A protein surface rich in charged and polar side chains is difficult to bind, because each group that a partner buries must be compensated for the water it loses. The site considered here, on a bacterial Holliday junction resolvase, posed this problem. Its strands displayed arginines and glutamates among scattered hydrophobic residues, and they were bordered by helical and loop segments. A series of mutants of an antibody Fv was ranked against this surface, each made from the current lead and compared with it. All structures and effects on binding described below were computed rather than measured, and however reasonable they appear, they remain predictions.

Target sequence: MIRLTIPGEPVAKGRPRVLKTGTTYTPKKTKNYETLVKEIYVLQHNEPPMEGELFLELKAYFSIPKSAPKKKQAAMIREEIRPTKKPDIDNLVKTVTDALNTLAYRDDSQIVEARVGKYYSEQPRVEIIIQSIEKGEAI

Starting Fv: VH: QVQLVQSGAEVKKPGASVKVSCKASGYTLLKYAMEWVRQAPRQGLEWMGEIIPVINITRLNQKFKDRVTMTRDTSTSTVYMELSSLRSEDTAVYYCARLADRVGFDYWGQGTLVTVSS VL: DIVMTQTPLSLSVTPGQPASISCRSSQSLSPYSKLSTVYWYLHKPGQPPQLLIYEVSKRASGVPDRFSGSGSGTDFTLKISRVEAEDVGVYYCMQYYEFPITFGGGTKVEIK

Modelled complex:
Amino acid sequence: MIRLTIPGEPVAKGRPRVLKTGTTYTPKKTKNYETLVKEIYVLQHNEPPMEGELFLELKAYFSIPKSAPKKKQAAMIREEIRPTKKPDIDNLVKTVTDALNTLAYRDDSQIVEARVGKYYSEQPRVEIIIQSIEKGEAI
Amino acid sequence: QVQLVQSGAEVKKPGASVKVSCKASGYTLLKYAMEWVRQAPRQGLEWMGEIIPVINITRLNQKFKDRVTMTRDTSTSTVYMELSSLRSEDTAVYYCARLADRVGFDYWGQGTLVTVSS
Amino acid sequence: DIVMTQTPLSLSVTPGQPASISCRSSQSLSPYSKLSTVYWYLHKPGQPPQLLIYEVSKRASGVPDRFSGSGSGTDFTLKISRVEAEDVGVYYCMQYYEFPITFGGGTKVEIK
């Protein structure tokens, strides 16, 4: 199993914004979100690409609007109100899965099932889980 | 040699705070997440949370969310866990453990006994 | 939170005999048989916990082949084919499928 966290507001295109201060990671020359995903992956992971059939889970956490009423903010934290804004889920998944080609797996065609959701959080980020789903130890 | 060395035992009064250090050597701190696990007397292991040092993001067990802070100092290769508003139930041995990608908690610190008594 | 239930609570074994420890999760850890993120740790007296088995069935580095893990869904098992004196301690299962990470209650293994 691989867990990967991409800091900052979810973005499918354009320059990412990493809001944490005092980090060792800085978004200095990162030109797009795909490059950010690759850079963060290689900083945390050094294992060979996963083989076989894979399951993907992607959770996109958007920042809670500070101007929203406190009751609405609380409902967002409890995941009762969810974001209906850009980026679209399909674009975000495509950007993440393309970024991990030859890194987490050889080809994203290995992903045979995915679960994807958009949420609000006080920590905007994208969380990715990749797992092997092969039954038995054929290899 | 991968090694995690924790700060020494502490005795605290209820309502105080404790900050436990975990110094990593033999590997690059930024490449691995750090987990915190405690064990109260005659009880099992309880996960407290984790820190991802390279991006400085934490995940905390909801049980402790308002009382636990996890930080890191990359210049000293050290991770810290601070538990506030201590109660007698917080008496435990506190462990740091490294999360190795695709493997699990492969190296553990020696543990830090924190005793909370009036 | 996912509750991990271990049985038995303690086990007294004659040296050289097999031992089996069960761990049951309160919900399925994956819809897929090999996606379970179940881990086994041994906590020997005077030492920190050590990793034995990761991802249900994979032995950690330096772990003897007399240790094996299996299971899927909600039921997971650690087997020791021949218990040795050095295997004494408390065994814990752990799930890393869903936060918060949770451990089983432990199984104390002793030599008769």

Residues were numbered sequentially along each chain rather than by an antibody convention. Antibody residues are always marked heavy or light, and residues without either mark belong to the target.

In the starting model, CDR-H2 lay against the target's T5, P7, L43 and Q44, and heavy R59 formed a salt bridge with E127. CDR-H3 reached I2 and the loop around H45. CDR-L1 covered F55 and I133, while CDR-L3 met the target's amino terminus.

## Light Y96F

Light Y96F, in CDR-L3, was predicted to boost binding. The tyrosine had rested against the target's M1 and R3, and phenylalanine kept both contacts. Elsewhere, light K34 moved from E134 to F55, and light Y32 no longer leaned on E113. The hydroxyl had made no hydrogen bond to the target, so its removal may have spared the cost of burying a polar group while preserving the useful ring. This mutant became the current lead.

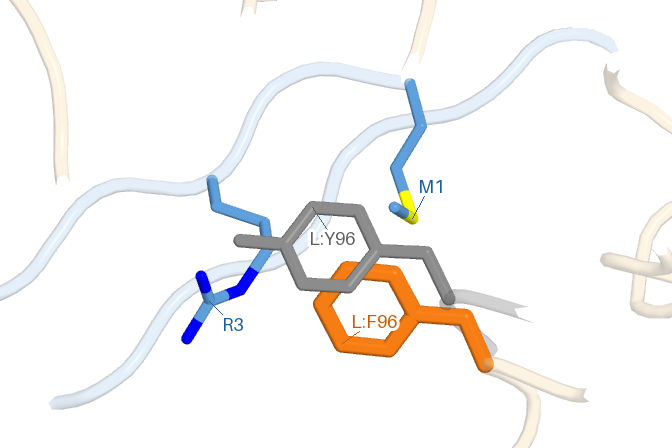
Light Y96F beside the target's M1 and R3, with the old side chain in gray, the new one in orange and target residues in blue. Only one of the repeated predictions is pictured each time, with dashes for its possible hydrogen bonds; a bond that most other predictions lack is treated as absent in the text.

## Heavy E50G

The CDR-H2 mutation heavy E50G was computed to be strongly unfavorable. In the current lead, the glutamate formed a salt bridge with R3 on the target's first strand, whereas glycine made no lasting contact. A hydrogen bond from framework residue heavy R72 to the backbone of G22 also disappeared. Depriving R3 of a countercharge was a likely cause, although the flexibility of glycine could have contributed. The glutamate was retained.

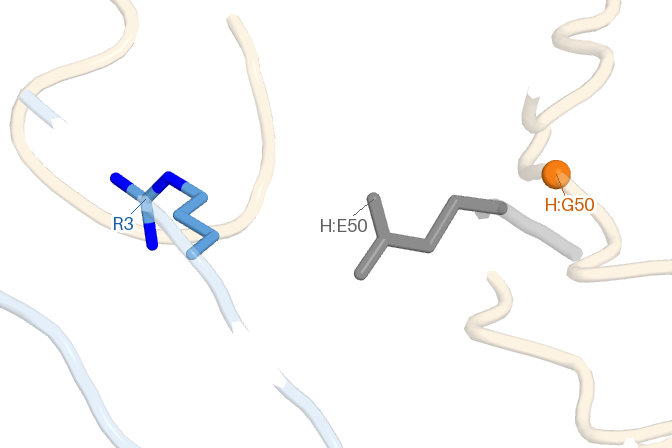
Heavy E50G, shown with the target's R3.

## Heavy D101L

With heavy D101L in CDR-H3, the Fv was much less likely to bind, by the model. The aspartate had touched I2 and H45 and formed a hydrogen bond with the histidine. The mutant could not be placed reliably on the target, leaving no new contacts to interpret. Leucine is branched like aspartate but has neither its charge nor its side-chain hydrogen bonding, which suggested that polarity mattered here. The mutation was discarded.

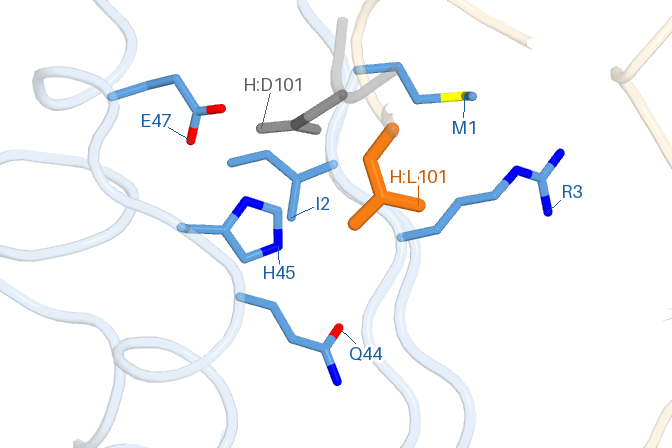
Heavy D101L among the target's M1, I2, R3, Q44, H45 and E47.

## Light S33I

Light S33I, in CDR-L1, was predicted to diminish binding sharply. Serine had only grazed E134 and K135, while isoleucine settled against E113 and I133. Its neighbor, light K34, left F55 for G136 and a backbone hydrogen bond with E134, and heavy K31 gained a hydrogen bond to N46. These added contacts did not explain the large penalty. One possibility was that a bulky nonpolar group beside the E113 carboxylate displaced water without replacing its hydrogen bonds. The current lead kept its serine.

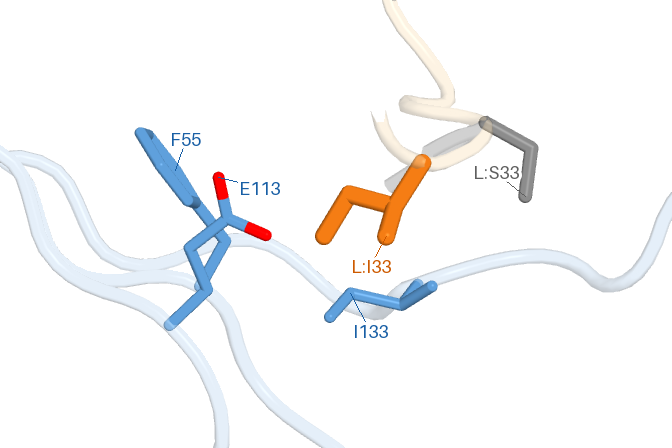
Light S33I near the target's F55, E113 and I133, with the previous binder superimposed on the new pose.

## Light K34F

The light K34F mutant, altered at the adjacent CDR-L1 position, was expected to be a weaker binder. Lysine had lain against F55, and phenylalanine contacted both F55 and I133. Across the interface, heavy R102 gained contact with M1 but lost its hydrogen bond to the backbone of P48. Although the ring matched the hydrophobic patch, glutamates surrounded that patch, and a flexible cation may have suited the region better. Lysine stayed in place.

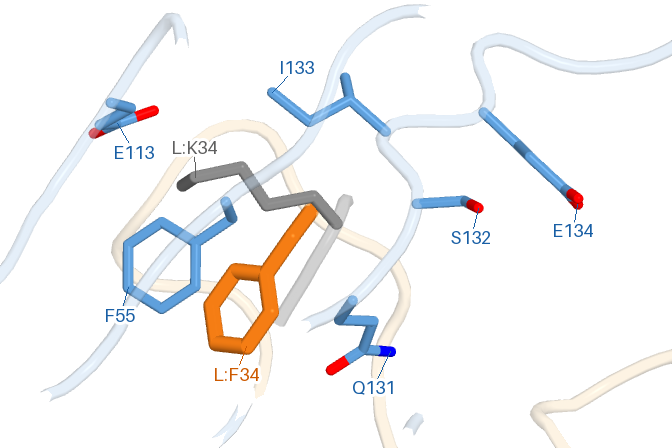
Light K34F with the target's F55, E113 and Q131 through E134.

## Heavy V54F/R102W

The paired mutations heavy V54F/R102W, in CDR-H2 and CDR-H3, were computed to be highly unfavorable. Heavy V54 had contacted the helical residue Q44 and shared a backbone hydrogen bond with T24. Heavy R102 had lain against I2 and E47 and made hydrogen bonds to the backbones of M1 and P48. No dependable pose emerged for the mutant. Either large ring might have crowded its surroundings, and the arginine's charge was also gone, but the effects could not be separated. Neither mutation was kept.

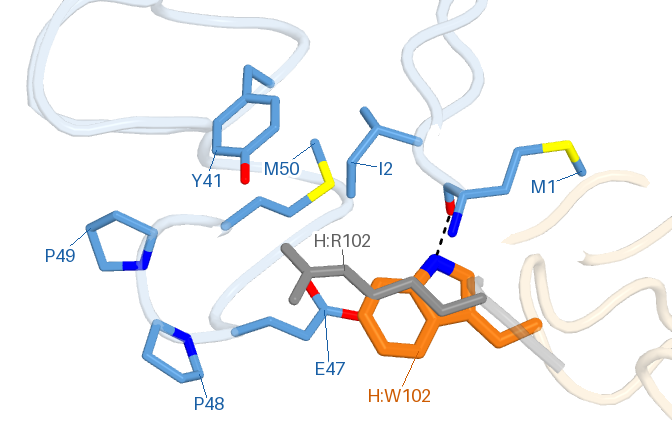
Heavy R102W amid the target's M1, I2, Y41 and E47 through M50.

## Heavy I57F

Heavy I57F, in CDR-H2, made the Fv more likely to bind, by the model. Isoleucine had contacted P7 and R125. Phenylalanine gave up P7, retained R125 and reached T5 and Q123. A flat ring can lie along arginine and glutamine side chains, so it plausibly covered this part of the sheet and its adjoining loop better than a branched aliphatic group. The mutant, carrying light Y96F and heavy I57F, became the current lead.

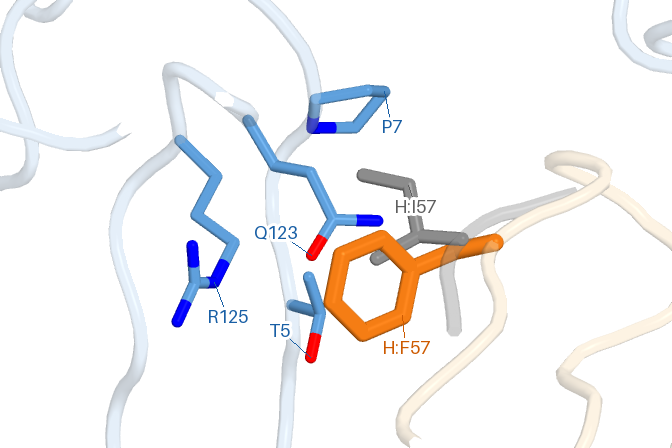
Heavy I57F alongside the target's T5, P7, Q123 and R125.

## Light S36Y

Light S36Y, in CDR-L1, was predicted to diminish binding. The serine had formed hydrogen bonds to E134 through both its backbone and its hydroxyl, whereas tyrosine found no stable partner. Light K58 gained a salt bridge with E134 and light Y32 met E113, while light K34 lost contact with Q131. These rearrangements apparently failed to compensate for the loss of a short side chain that held its hydroxyl close to the loop. The mutation was not carried forward.

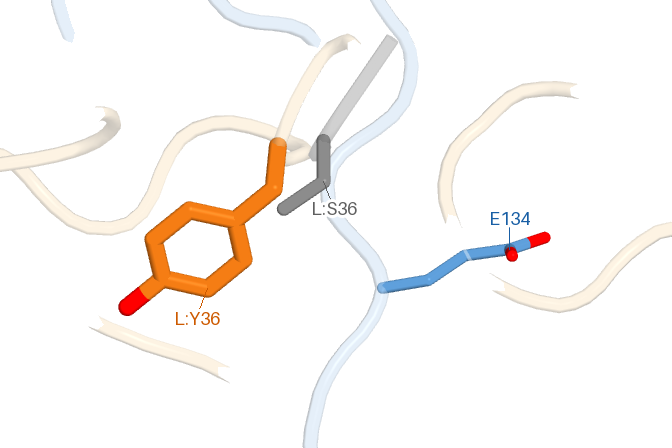
Light S36Y and the target's E134.

## Heavy T58L

Heavy T58L, in CDR-H2, was computed to be roughly neutral. Threonine and leucine made the same backbone hydrogen bond to Q123, and elsewhere light S33 gained a hydrogen bond to E113. Because this position engaged the target through its main chain, the identity of the side chain probably mattered little. The current lead was unchanged.

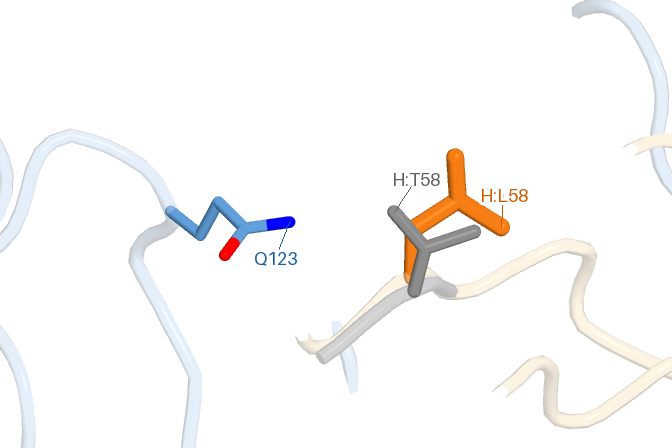
Heavy T58L next to the target's Q123.

## Light L35Q

The CDR-L1 mutant light L35Q was expected to bind about as well as the current lead. Glutamine lost the leucine's packing against S132 but preserved the hydrogen bonds from its backbone to Q131 and S132. Here too the main chain seemed to do most of the work, allowing a polar side chain to stand in for a nonpolar one. Leucine was retained.

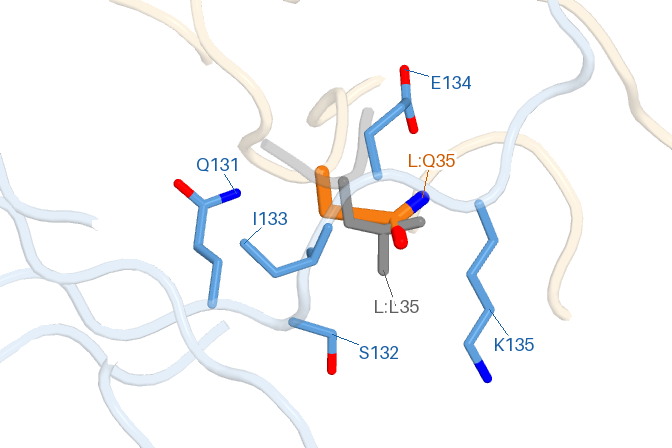
Light L35Q along the target segment from Q131 to K135.

## Heavy I55T

Heavy I55T, in CDR-H2, left the Fv less likely to bind, by the model. Isoleucine had covered T5 and P7, while threonine touched P7 and the helical residue I40. Light Y32 also lost contact with F55, and light L35 replaced light K34 in packing against Q131. A smaller, more polar side chain was presumably a poorer match for the proline ring and the methyl group of T5. The mutant was set aside.

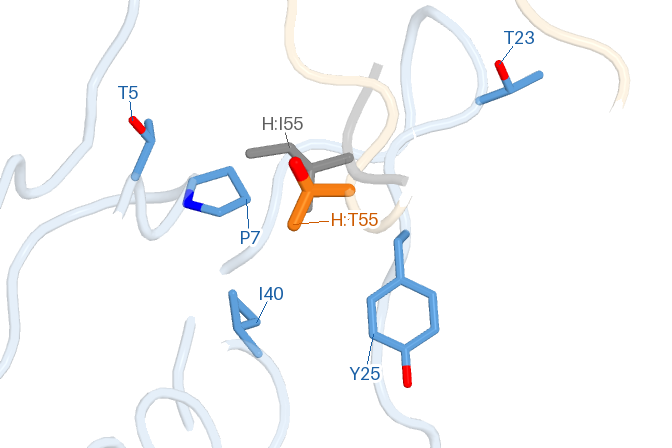
Heavy I55T among the target's T5, P7, T23, Y25 and I40.

## Light K34R

Light K34R, in CDR-L1, was predicted to leave binding essentially unchanged. In the current lead, the lysine lay against F55 and Q131 and formed a salt bridge with E57. Arginine reproduced these interactions and added a hydrogen bond to Q131, without evident benefit. Together with the phenylalanine mutant, this suggested that the position favored a long, positively charged side chain of either kind. The current lead kept lysine.

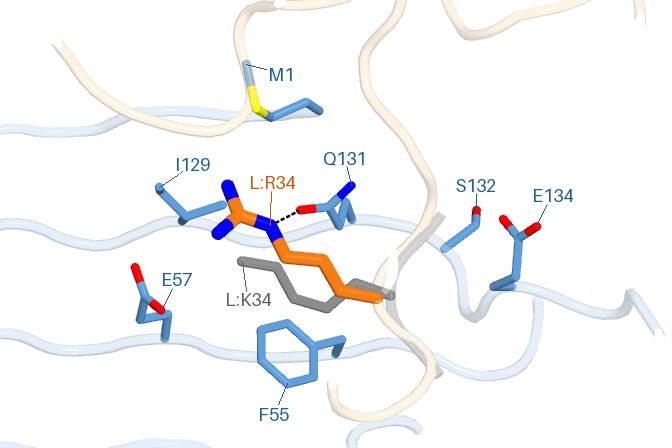
Light K34R with nearby target residues, including F55, E57 and Q131.

## Light E55M

The CDR-L2 mutant light E55M was about as likely to bind as the current lead, by the model. Glutamate had made a hydrogen bond to the backbone of M1, and methionine had no persistent contact. Meanwhile, light Y32 gained a hydrogen bond to E57, and packing against Q131 passed from light K34 to light L35. The bond to M1 may have been worth little, or the other changes may have offset its loss. The mutation was not adopted.

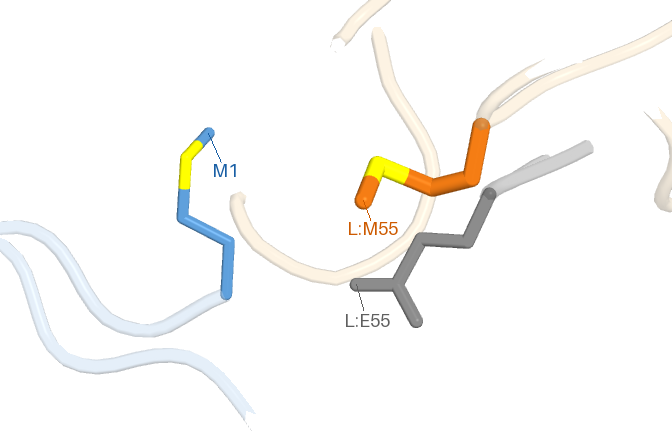
Light E55M beside the target's M1.

## Heavy E50V/I55L

The CDR-H2 double mutant heavy E50V/I55L was expected to be a much weaker binder. In the current lead, heavy I55 rested on T5 and P7, while heavy E50 had no consistent contact, despite its earlier pairing with R3. The mutant's position on the target was too uncertain to analyze. Both sites had been sensitive to other substitutions, so the lost charge, the altered branching or both could have been responsible. The current lead stood.

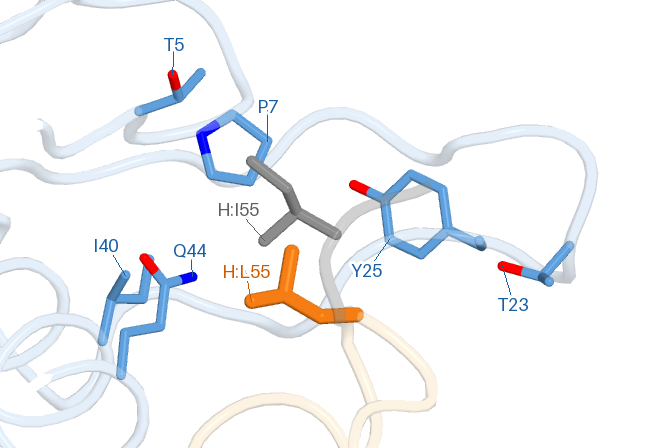
Heavy I55L surrounded by the target's T5, P7, T23, Y25, I40 and Q44.

## Heavy A100D/light P31E

Heavy A100D/light P31E, which placed carboxylates in CDR-H3 and CDR-L1, was computed to be favorable. Neither position held a steady contact with the target before or after mutation. However, light S33 came to rest on F55 and formed backbone and side-chain hydrogen bonds to E113. Heavy D101 lost its packing against H45, and heavy R102 lost its contact with I2 and its hydrogen bond to P48. The benefit may have arisen indirectly, through loop conformation or longer-range electrostatics, and could not be assigned to either mutation alone. Both were carried forward.

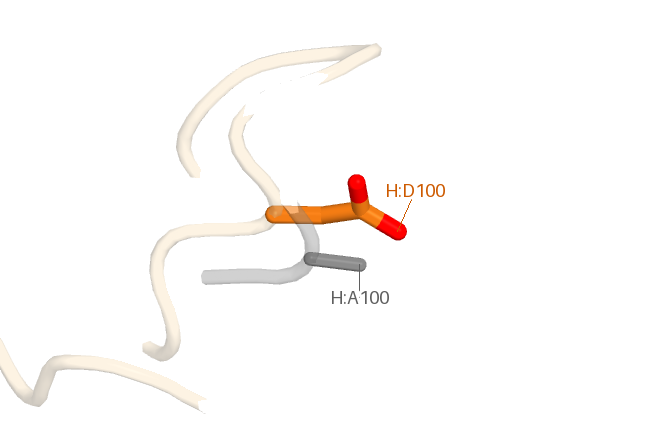
Heavy A100D, with no target residue close enough to be drawn.

## The resulting interface

The highest-ranked design combined heavy I57F/A100D with light P31E/Y96F. It was expected to be a much stronger binder than the starting Fv, and its interface was modelled with confidence.

Final Fv: VH: QVQLVQSGAEVKKPGASVKVSCKASGYTLLKYAMEWVRQAPRQGLEWMGEIIPVINFTRLNQKFKDRVTMTRDTSTSTVYMELSSLRSEDTAVYYCARLDDRVGFDYWGQGTLVTVSS VL: DIVMTQTPLSLSVTPGQPASISCRSSQSLSEYSKLSTVYWYLHKPGQPPQLLIYEVSKRASGVPDRFSGSGSGTDFTLKISRVEAEDVGVYYCMQFYEFPITFGGGTKVEIK

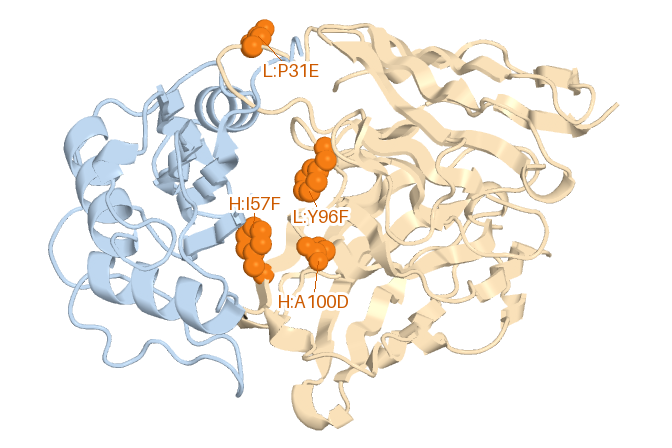
The whole final complex, with the target in pale blue, the binder in pale orange and side chains that differ from the start as orange spheres.

Overall, the predictions favored a binder that paired the target's charges while covering the nonpolar surface between them. Acidic residues were preferred at heavy positions 50 and 101, both of which formed salt bridges with R3 in the final model, and phenylalanine at light position 96 lay against the same arginine. The surface around T5, P7 and R125 was best served by isoleucine at heavy position 55 and an aromatic ring at heavy position 57. Heavy R59 paired with E127 nearby, although it was never varied. Around F55, E57, E113 and E134, the predictions favored a long cation at light position 34 and small hydrogen-bonding side chains at light positions 33 and 36.

Heavy position 58 and light positions 35 and 55 tolerated the substitutions tried, and acids at heavy position 100 and light position 31 were favored when introduced together. The predictions argued against removing the carboxylates near R3, enlarging the serines at light positions 33 and 36, or placing large rings at heavy positions 54 and 102 together. Added hydrophobic bulk was favored where it extended an existing packing contact, as at heavy position 57, and generally disfavored where it replaced a well-placed polar or charged group.